The antibody covered a patch of helices and adjoining loops, where acidic and basic side chains mingled with a few hydrophobic ones. That surface belonged to a xylose isomerase-like TIM barrel domain-containing protein from Gammaproteobacteria. All structures and binding outcomes here were computer predictions, and none was measured.

Target sequence: MPEPHRRLDQSRPGRYPRRGRGDREYGGPGHQPGWRFEHLAEIIEQVDDKSRVGVCIDTCHAFAAGYDLRTPEACTATLDEFGKVVGFDYLRGMHLNDAKSEFASRVDRHHSLGRGNIGLDAFTTIMRDPRIDEIPLVLETIEPEIWAEEIAWLRAQAANE

Starting antibody Fv: VH: QVQLQESGPGLVKPSETLSLTCTVSGYSIGSGYFWGWIRQPPGKGLEWIGSIFLRGRTYYNPSLKTRVTISVDTSKNQFSLKLSSVTAADTAVYYCARDGYPTRRGGRRRIDAFDIWGQGTMVTVSS VL: QSALTQPPSASGSPGQSVTISCTGTSSNIGIRNYVSWYQQHPGKAPKLMIYEVSYRPSGVPDRFSGSKSGNTASLTVSGLQAEDEADYYCSSLGLAAREVFGGGTKLTVL

In silico complex, binder last:
């Protein structure tokens, strides 16, 4: 079983693990309307040494961009599309945030897990997907006083409690 | 048992549009798979044309992108290929195929490959 | 030009082993683990033999095996049988969901 604390860091805004000196991580363009997984693929395509590039996916950003996560089936389909278009071999981290904003609104407003428009099923689905087991997961939710509870809950989903 | 069957005209005139349909039986096309079209000119190798993901997101071979449209009709459990402005170089056997087994439930391994193919249909471009 | 290079032919005697190579780049084979192999008999549709470098779908004999090293994937067919005579194609999944096939290898069983 992977080390739980290395997968679940309590968030500081804009912080996520680095892969090493010289490496570059690309997230979705979180504040740009209309970004797609294809855009991440285009960025990676332009890099000469692809072994040194990766991407980071934020669940709130993806939801705002039009990637549905609200049911286990929708979340699985979004992850499957990411795998086909970009690939999990380029995924270096995820930010786990619920959303105050609406689906496809192109507005990035985080919420605490289960209190936004995405809902808890997405996060259970993510925690149980073996393609994500080896990457850092970071919370950037908006209620620091419950971060310990959110992390404990996420760990319970991974342990299949 | 999942089966795929291509259908459409076997002869198309140059400059016209090649149009094929793949009928899927034994499985709902809306279950999250990628569905692809692959062709093979006589005596030559396989060429991926494009794929469509659930509810209509499409991905095309860059060499064909300006001429190709793939669409899905979930009510008929079908997906289709249109290739415009054909020439003799488009003469080939055209295959439809399922790309991948979509489940991660229960630890089952997903197959990320064309695991089920139609029988293929020959399309000749000739005047 | 194909991004995946295979030898045009390979041969072996019944009971022997043969290995077919598929050479690509760091971006399609080197970094990624989405290499597949297809068998095609004359006049038939391709059949999936290997996916994700080394896994066999149900029903494919274990004498078919796959591996990769660096930018080269390999299909090994051991215990050759006459029915193994066919064309073999490798493929890889690239960025933006692009599928790329090798040029194919005709395997002859002597």
């Amino acid at each position: 079983m992977p080390e739980p604390h290395r997968r679940l860091d309590q968030s500081r805004p804009g912080r996520y693990p680095r892969r090493g000196r010289g490496d570059r991580e690309y997230g979705g363009p979180g504040h740009q309307p209309g970004w797609r997984f294809e855009h991440l693929a285009e960025i990676i395509e332009q890099v000469d040494d692809k072994s040194r590039v990766g991407v980071c996916i934020d669940t709130c950003h993806a939801f705002a961009a039009g990637y549905d996560l609200r049911t286990p089936e929708a979340c699985t389909a979004t992850l499957d599309e990411f795998g086909k278009v970009v690939g999990f071999d380029y995924l270096r981290g995820m930010h786990l945030n619920d959303a105050k904003s609406e689906f496809a609104s192109r507005v990035d407003r985080h919420h605490s897990l289960g209190r936004g428009n995405i809902g808890l099923d997405a996060f259970t689905t993510i925690m149980r997907d073996p393609r994500i087991d080896e990457i850092p997961l970071v919370l950037e939710t908006i209620e620091p006083e419950i971060w310990a509870e959110e992390i404990a809950w996420l760990r319970a989903q991974a342990a299949n409690e | 048992q999942v089966q795929l069957q291509e259908s459409g005209p076997g002869l198309v005139k140059p400059s016209e549009t090649l149009s094929l349909t793949c009928t899927v039986s034994g499985y709902s096309i809306g279950s999250g798979y990628f569905w692809g079209w692959i062709r093979q000119p006589p005596g030559k190798g396989l060429e991926w044309i494009g794929s469509i993901f659930l509810r209509g997101r499409t991905y095309y071979n860059p060499s064909l992108k300006t001429r190709v449209t793939i669409s899905v009709d979930t009510s008929k459990n079908q997906f289709s290929l249109k290739l415009s402005s054909v020439t003799a170089a488009d003469t080939a056997v055209y295959y439809c195929a399922r790309d991948g087994y979509p489940t991660r439930r229960g630890g089952r391994r997903r197959i990320d490959a064309f695991d089920i193919w139609g029988q293929g249909t020959m399309v000749t471009v000739s005047s | 030009q194909s991004a995946l290079t295979q030898p045009p032919s390979a041969s072996g005697s019944p009971g022997q082993s043969v290995t077919i190579s598929c050479t690509g780049t760091s971006s399609n084979i080197g970094i990624r683990n989405y290499v597949s192999w297809y068998q095609q008999h004359p006049g038939k549709a391709p059949k999936l033999m290997i996916y994700e470098v080394s896994y066999r779908p149900s029903g494919v004999p274990d004498r078919f095996s796959g591996s990769k090293s660096g930018n080269t994937a390999s299909l090994t067919v051991s215990g050759l049988q006459a029915e193994d005579e066919a064309d073999y194609y490798c493929s890889s999944l690239g960025l933006a969901a692009r599928e790329v096939f090798g040029g194919g290898t005709k395997l002859t069983v002597l």

Numbering runs sequentially along each chain. Antibody residues are marked heavy or light, and all others belong to the target. Each mutant was made from the best design so far and compared with it.

Heavy Y59Q underperformed in silico by a wide margin. The tyrosine, in CDR-H2, had rested against E38 and V85 and hydrogen bonded to E81. The mutant could not be placed reliably on the target, so its contacts were unknown. Glutamine can donate a hydrogen bond, but it probably lacked the reach and flat surface to do both jobs. The tyrosine stayed.

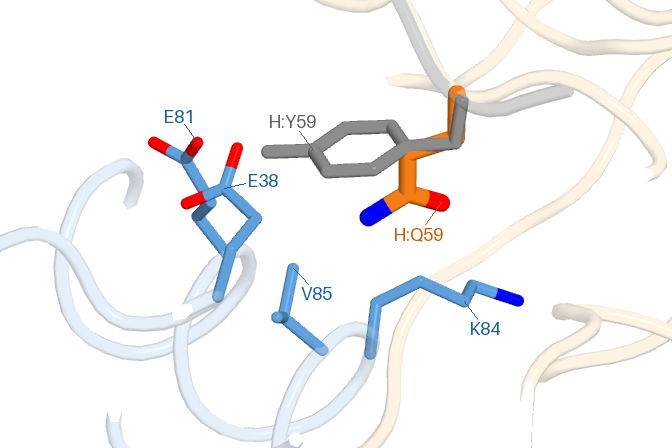
Heavy Y59Q laid onto the earlier pose near E38, E81, K84 and V85, with the old side chain gray, the new one orange and target residues blue. Dashes in these pictures mark polar contacts in a single prediction; the text follows the consensus of the predictions, so the two can differ.

Light Y34F outperformed the starting design in silico and became the best design so far. Neither ring made steady contact with the target from this CDR-L1 position, so direct contacts did not explain the gain. Removing the hydroxyl may have changed how the loop settled. Nearby light R32, which had bonded to the V86 backbone and paired with D89, now hydrogen bonded to the backbone of G83 and K84.

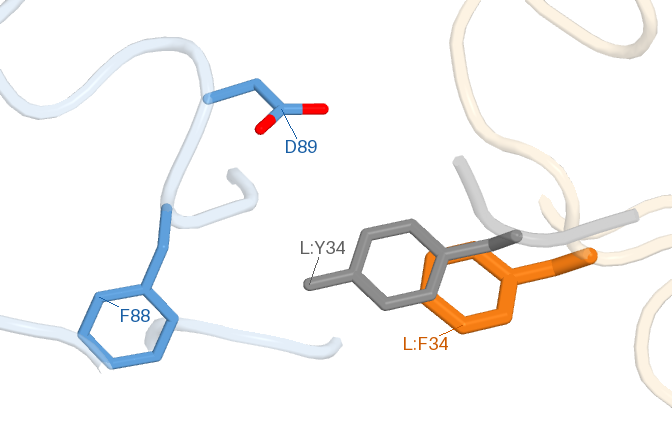
Light Y34F, shown with target F88 and D89.

With light A96L, the design underperformed badly in silico, and alanine was retained. This CDR-L3 residue had formed a backbone-to-backbone hydrogen bond with V85, whereas the mutant had no dependable binding pose. Such a bond brings the main chains close together, which likely left too little room for leucine.

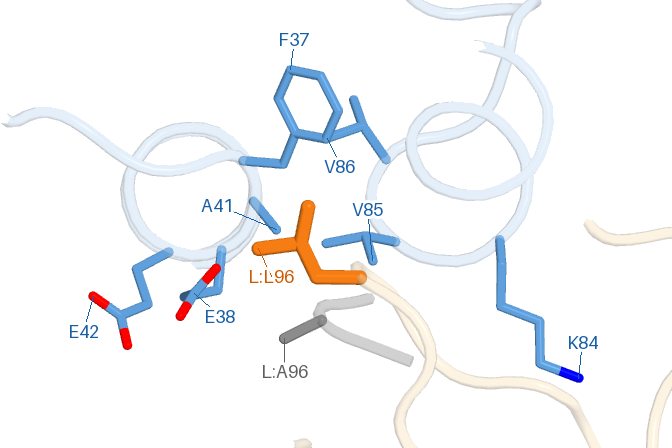
Light A96L laid onto the earlier pose near E38, A41, V85 and V86.

Heavy F34W + heavy Y59W + heavy T103N strongly underperformed in silico and was dropped. Heavy F34, in CDR-H1, had touched E81 and K84, but its replacement kept only K84. Heavy W59 lay against E38, E81 and V85 without the tyrosine's hydrogen bond to E81. In CDR-H3, heavy T103 had grazed D80 and R131, and the asparagine grazed only R131. Heavy R57 also stopped leaning on R36. Poorer engagement of E81 was a plausible cause, though no single edit could be blamed.

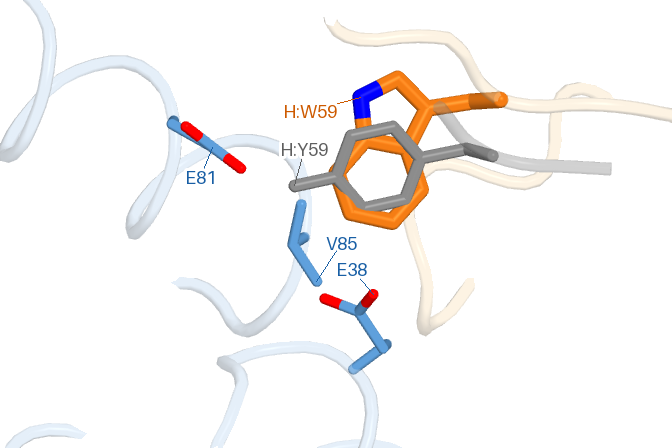
Heavy Y59W, shown with target E38, E81 and V85.

Heavy L54F + heavy R57L + light R32K also underperformed heavily in silico and was discarded. Heavy F54 gained a contact with A77 that the leucine had lacked. However, heavy R57 had formed a salt bridge with E81, hydrogen bonded to the G66 backbone and lain against Y67 and the like-charged R36, while leucine merely brushed R36, Y67 and E81. Light K32 lost the backbone bonds to G83 and K84 and only skimmed V86. Heavy F34 slipped off E81, although heavy R55 picked up a salt bridge to it and a hydrogen bond to T78. Those gains probably could not replace the two arginines, whose guanidinium groups can bond in several directions at once.

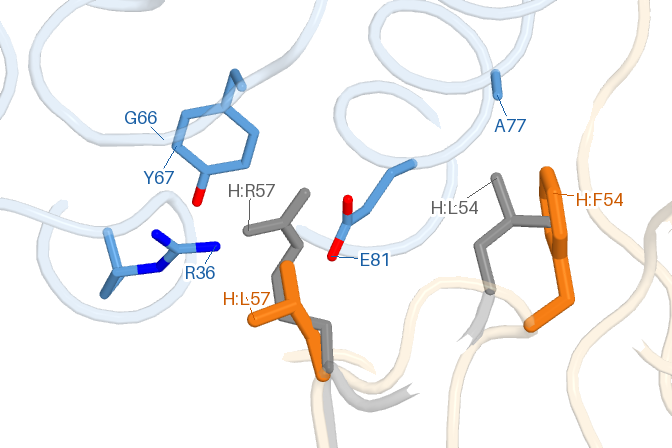
Heavy R57L and heavy L54F, shown with target R36, G66, Y67, A77 and E81.

For heavy T58W + heavy Y59E + light L95I, the result was severe underperformance in silico, and none was kept. Heavy T58 had only grazed R36, but heavy Y59 had bonded to E81, and light L95 had nestled among A41, I44, E45, V86 and Y90. No trustworthy pose emerged. Glutamate near acidic E38 and E81 would invite repulsion, and isoleucine's earlier branch might fit the leucine's niche poorly, but these effects were not separated.

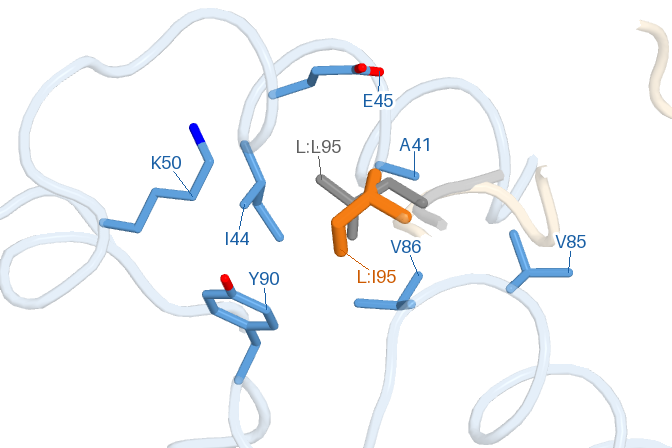
Light L95I, shown with target A41, I44, E45, V86 and Y90.

Heavy R57Y + heavy P102D + light L93P was set aside after greatly underperforming in silico. Besides the bonds from heavy R57, the earlier design had a backbone hydrogen bond from heavy P102 to R131, and light L93 against K84. The mutant's placement was uncertain. Tyrosine could not supply a salt bridge to E81, and removing one proline while adding another may have reshaped both CDR3 loops.

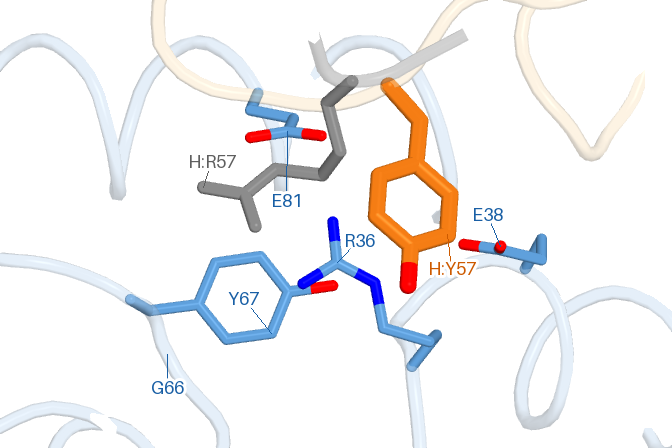
Heavy R57Y, shown with target R36, E38, G66, Y67 and E81.

Heavy R108E + light I31A + light A96G outperformed the best design so far in silico, and all three edits were carried forward. Heavy position 108 made no steady contact with either charge. Light I31 had only brushed D89 and Y90, whereas alanine sat against K50 and hydrogen bonded to Y90 through its backbone. Light G96 preserved the backbone bond to V85. Light S27 shifted from K50 to E45, and heavy F34 lost touch with E81. Smaller side chains may have let the light loops settle closer, but the credit belonged to the combination.

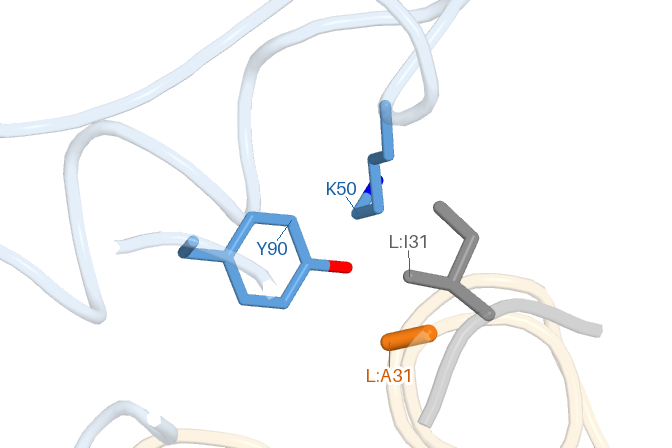
Light I31A near target K50 and Y90, with the old binder laid onto the new pose.

Light R32Y underperformed sharply in silico, so arginine remained. It had hydrogen bonded to the backbone of G83 and K84, and without it no reliable pose was found. Backbone carbonyls near the end of a helix suit a long, positive donor, and a rigid, neutral ring was probably a poor substitute.

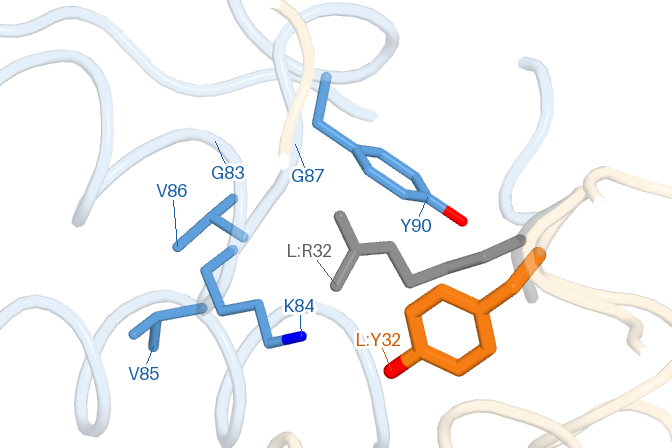
Light R32Y laid onto the earlier pose near G83, K84, V86 and G87.

Light L93K underperformed in silico and was not adopted. Leucine had lain against K84, whereas the new lysine put a positive charge beside it, making repulsion the likely problem. Heavy Y101 also lost its hydrogen bond to D80, and heavy P102 its contact with G83. Heavy R105 gained contact with T76 and heavy R57 moved away from the charge of R36, without making up the difference.

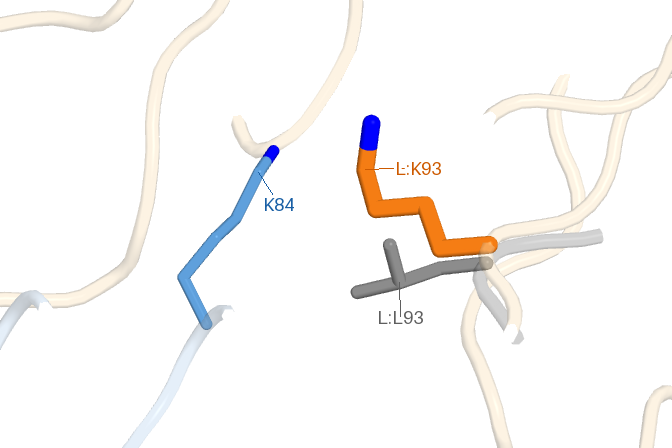
Light L93K, shown with target K84.

Light G96L led to another large underperformance in silico, leaving glycine in place. Glycine had held the backbone bond to V85, and leucine again gave no credible pose. With alanine and glycine both accommodated, crowding was the simplest explanation.

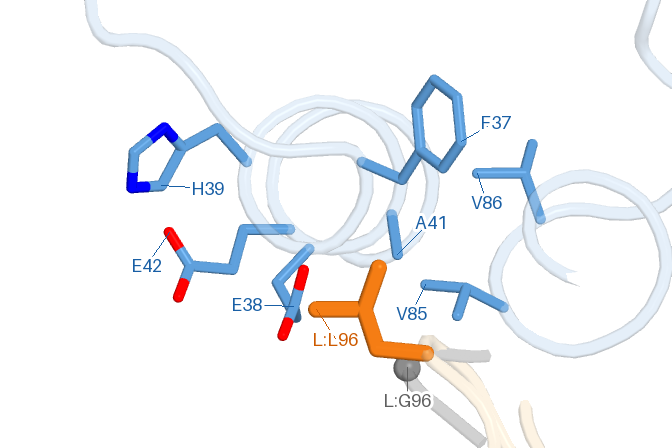
Light G96L laid onto the earlier pose near E38, A41, V85 and V86.

Heavy Y101F + light R32Y + light N33H underperformed substantially in silico and went no further. Heavy Y101 had lain against D80 and K84 and hydrogen bonded to D80, light R32 had held the target backbone, and light N33 had just skimmed D89. The mutant's binding mode was unresolved. Light R32Y had already caused a large drop alone, so little could be learned about the other edits.

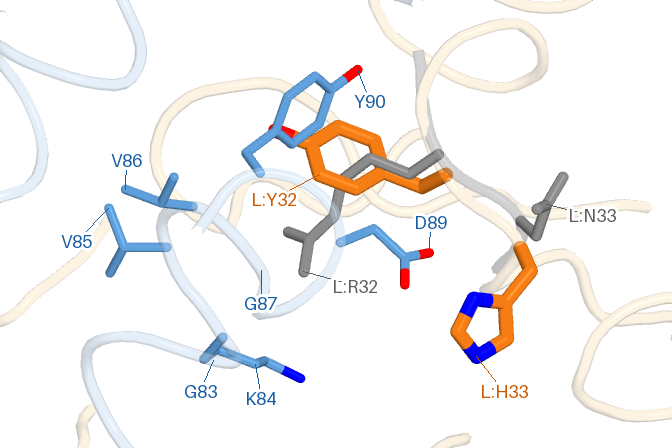
Light R32Y and light N33H laid onto the earlier pose near G83, K84, D89 and Y90.

Heavy R55Q roughly matched the best design so far in silico, and the arginine was kept. It had only grazed A74 and A77, while glutamine made no steady contact, and light S27 lost its contact with E45. In this pose, the CDR-H2 arginine apparently contributed little.

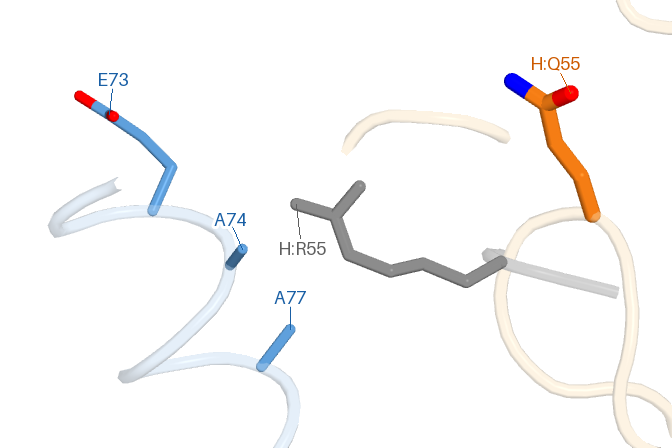
Heavy R55Q, shown with target E73, A74 and A77.

Heavy G30S outperformed the best design so far in silico and replaced it. Neither residue steadily touched the target from CDR-H1. Elsewhere, heavy R55 gained a salt bridge with D68, albeit near positive R70, while heavy Y101 lost its bond to D80 and heavy P102 its contact with G83. Serine restricts a backbone more than glycine does and may have steadied the loop, but any benefit appeared indirect.

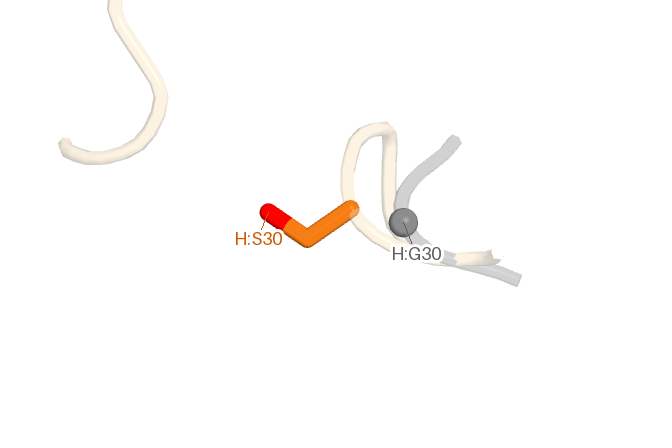
Heavy G30S, with no target residue close enough to be drawn.

The overall best design carried heavy G30S + heavy R108E + light I31A + light Y34F + light A96G. It far outperformed the start in silico and had a confidently predicted interface.

Final sequence: VH: QVQLQESGPGLVKPSETLSLTCTVSGYSISSGYFWGWIRQPPGKGLEWIGSIFLRGRTYYNPSLKTRVTISVDTSKNQFSLKLSSVTAADTAVYYCARDGYPTRRGGERRIDAFDIWGQGTMVTVSS VL: QSALTQPPSASGSPGQSVTISCTGTSSNIGARNFVSWYQQHPGKAPKLMIYEVSYRPSGVPDRFSGSKSGNTASLTVSGLQAEDEADYYCSSLGLGAREVFGGGTKLTVL

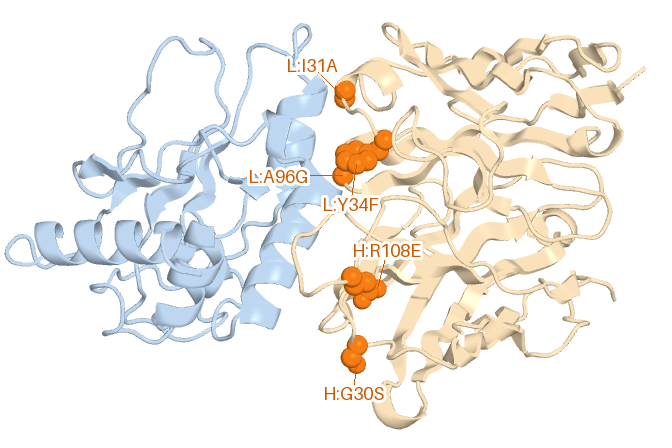
The whole final complex, with the target pale blue, the binder pale orange and side chains that differ from the start shown as orange spheres.

The predictions favored a binder built around the target's E81 to V85 stretch. K84 was met by acidic heavy D99, heavy D112 and light E99, with heavy F34, heavy Y101 and light L93 against its side chain. E81 suited arginine at heavy 57 and tyrosine at heavy 59, although only the tyrosine was tested alone. The backbone of G83 and K84 favored arginine at light 32, and the close approach to V85 called for glycine or alanine at light 96. Leucine at light 95 filled the niche formed by A41, I44, V86 and Y90, and alanine at light 31 fitted beside K50 and Y90.

The models argued against bulk at light 96, a positive charge at light 93, and giving up heavy Y59 or light R32. They favored preserving those central contacts while adjusting the surrounding loops, including modest edits such as light Y34F and heavy G30S that made no steady target contact.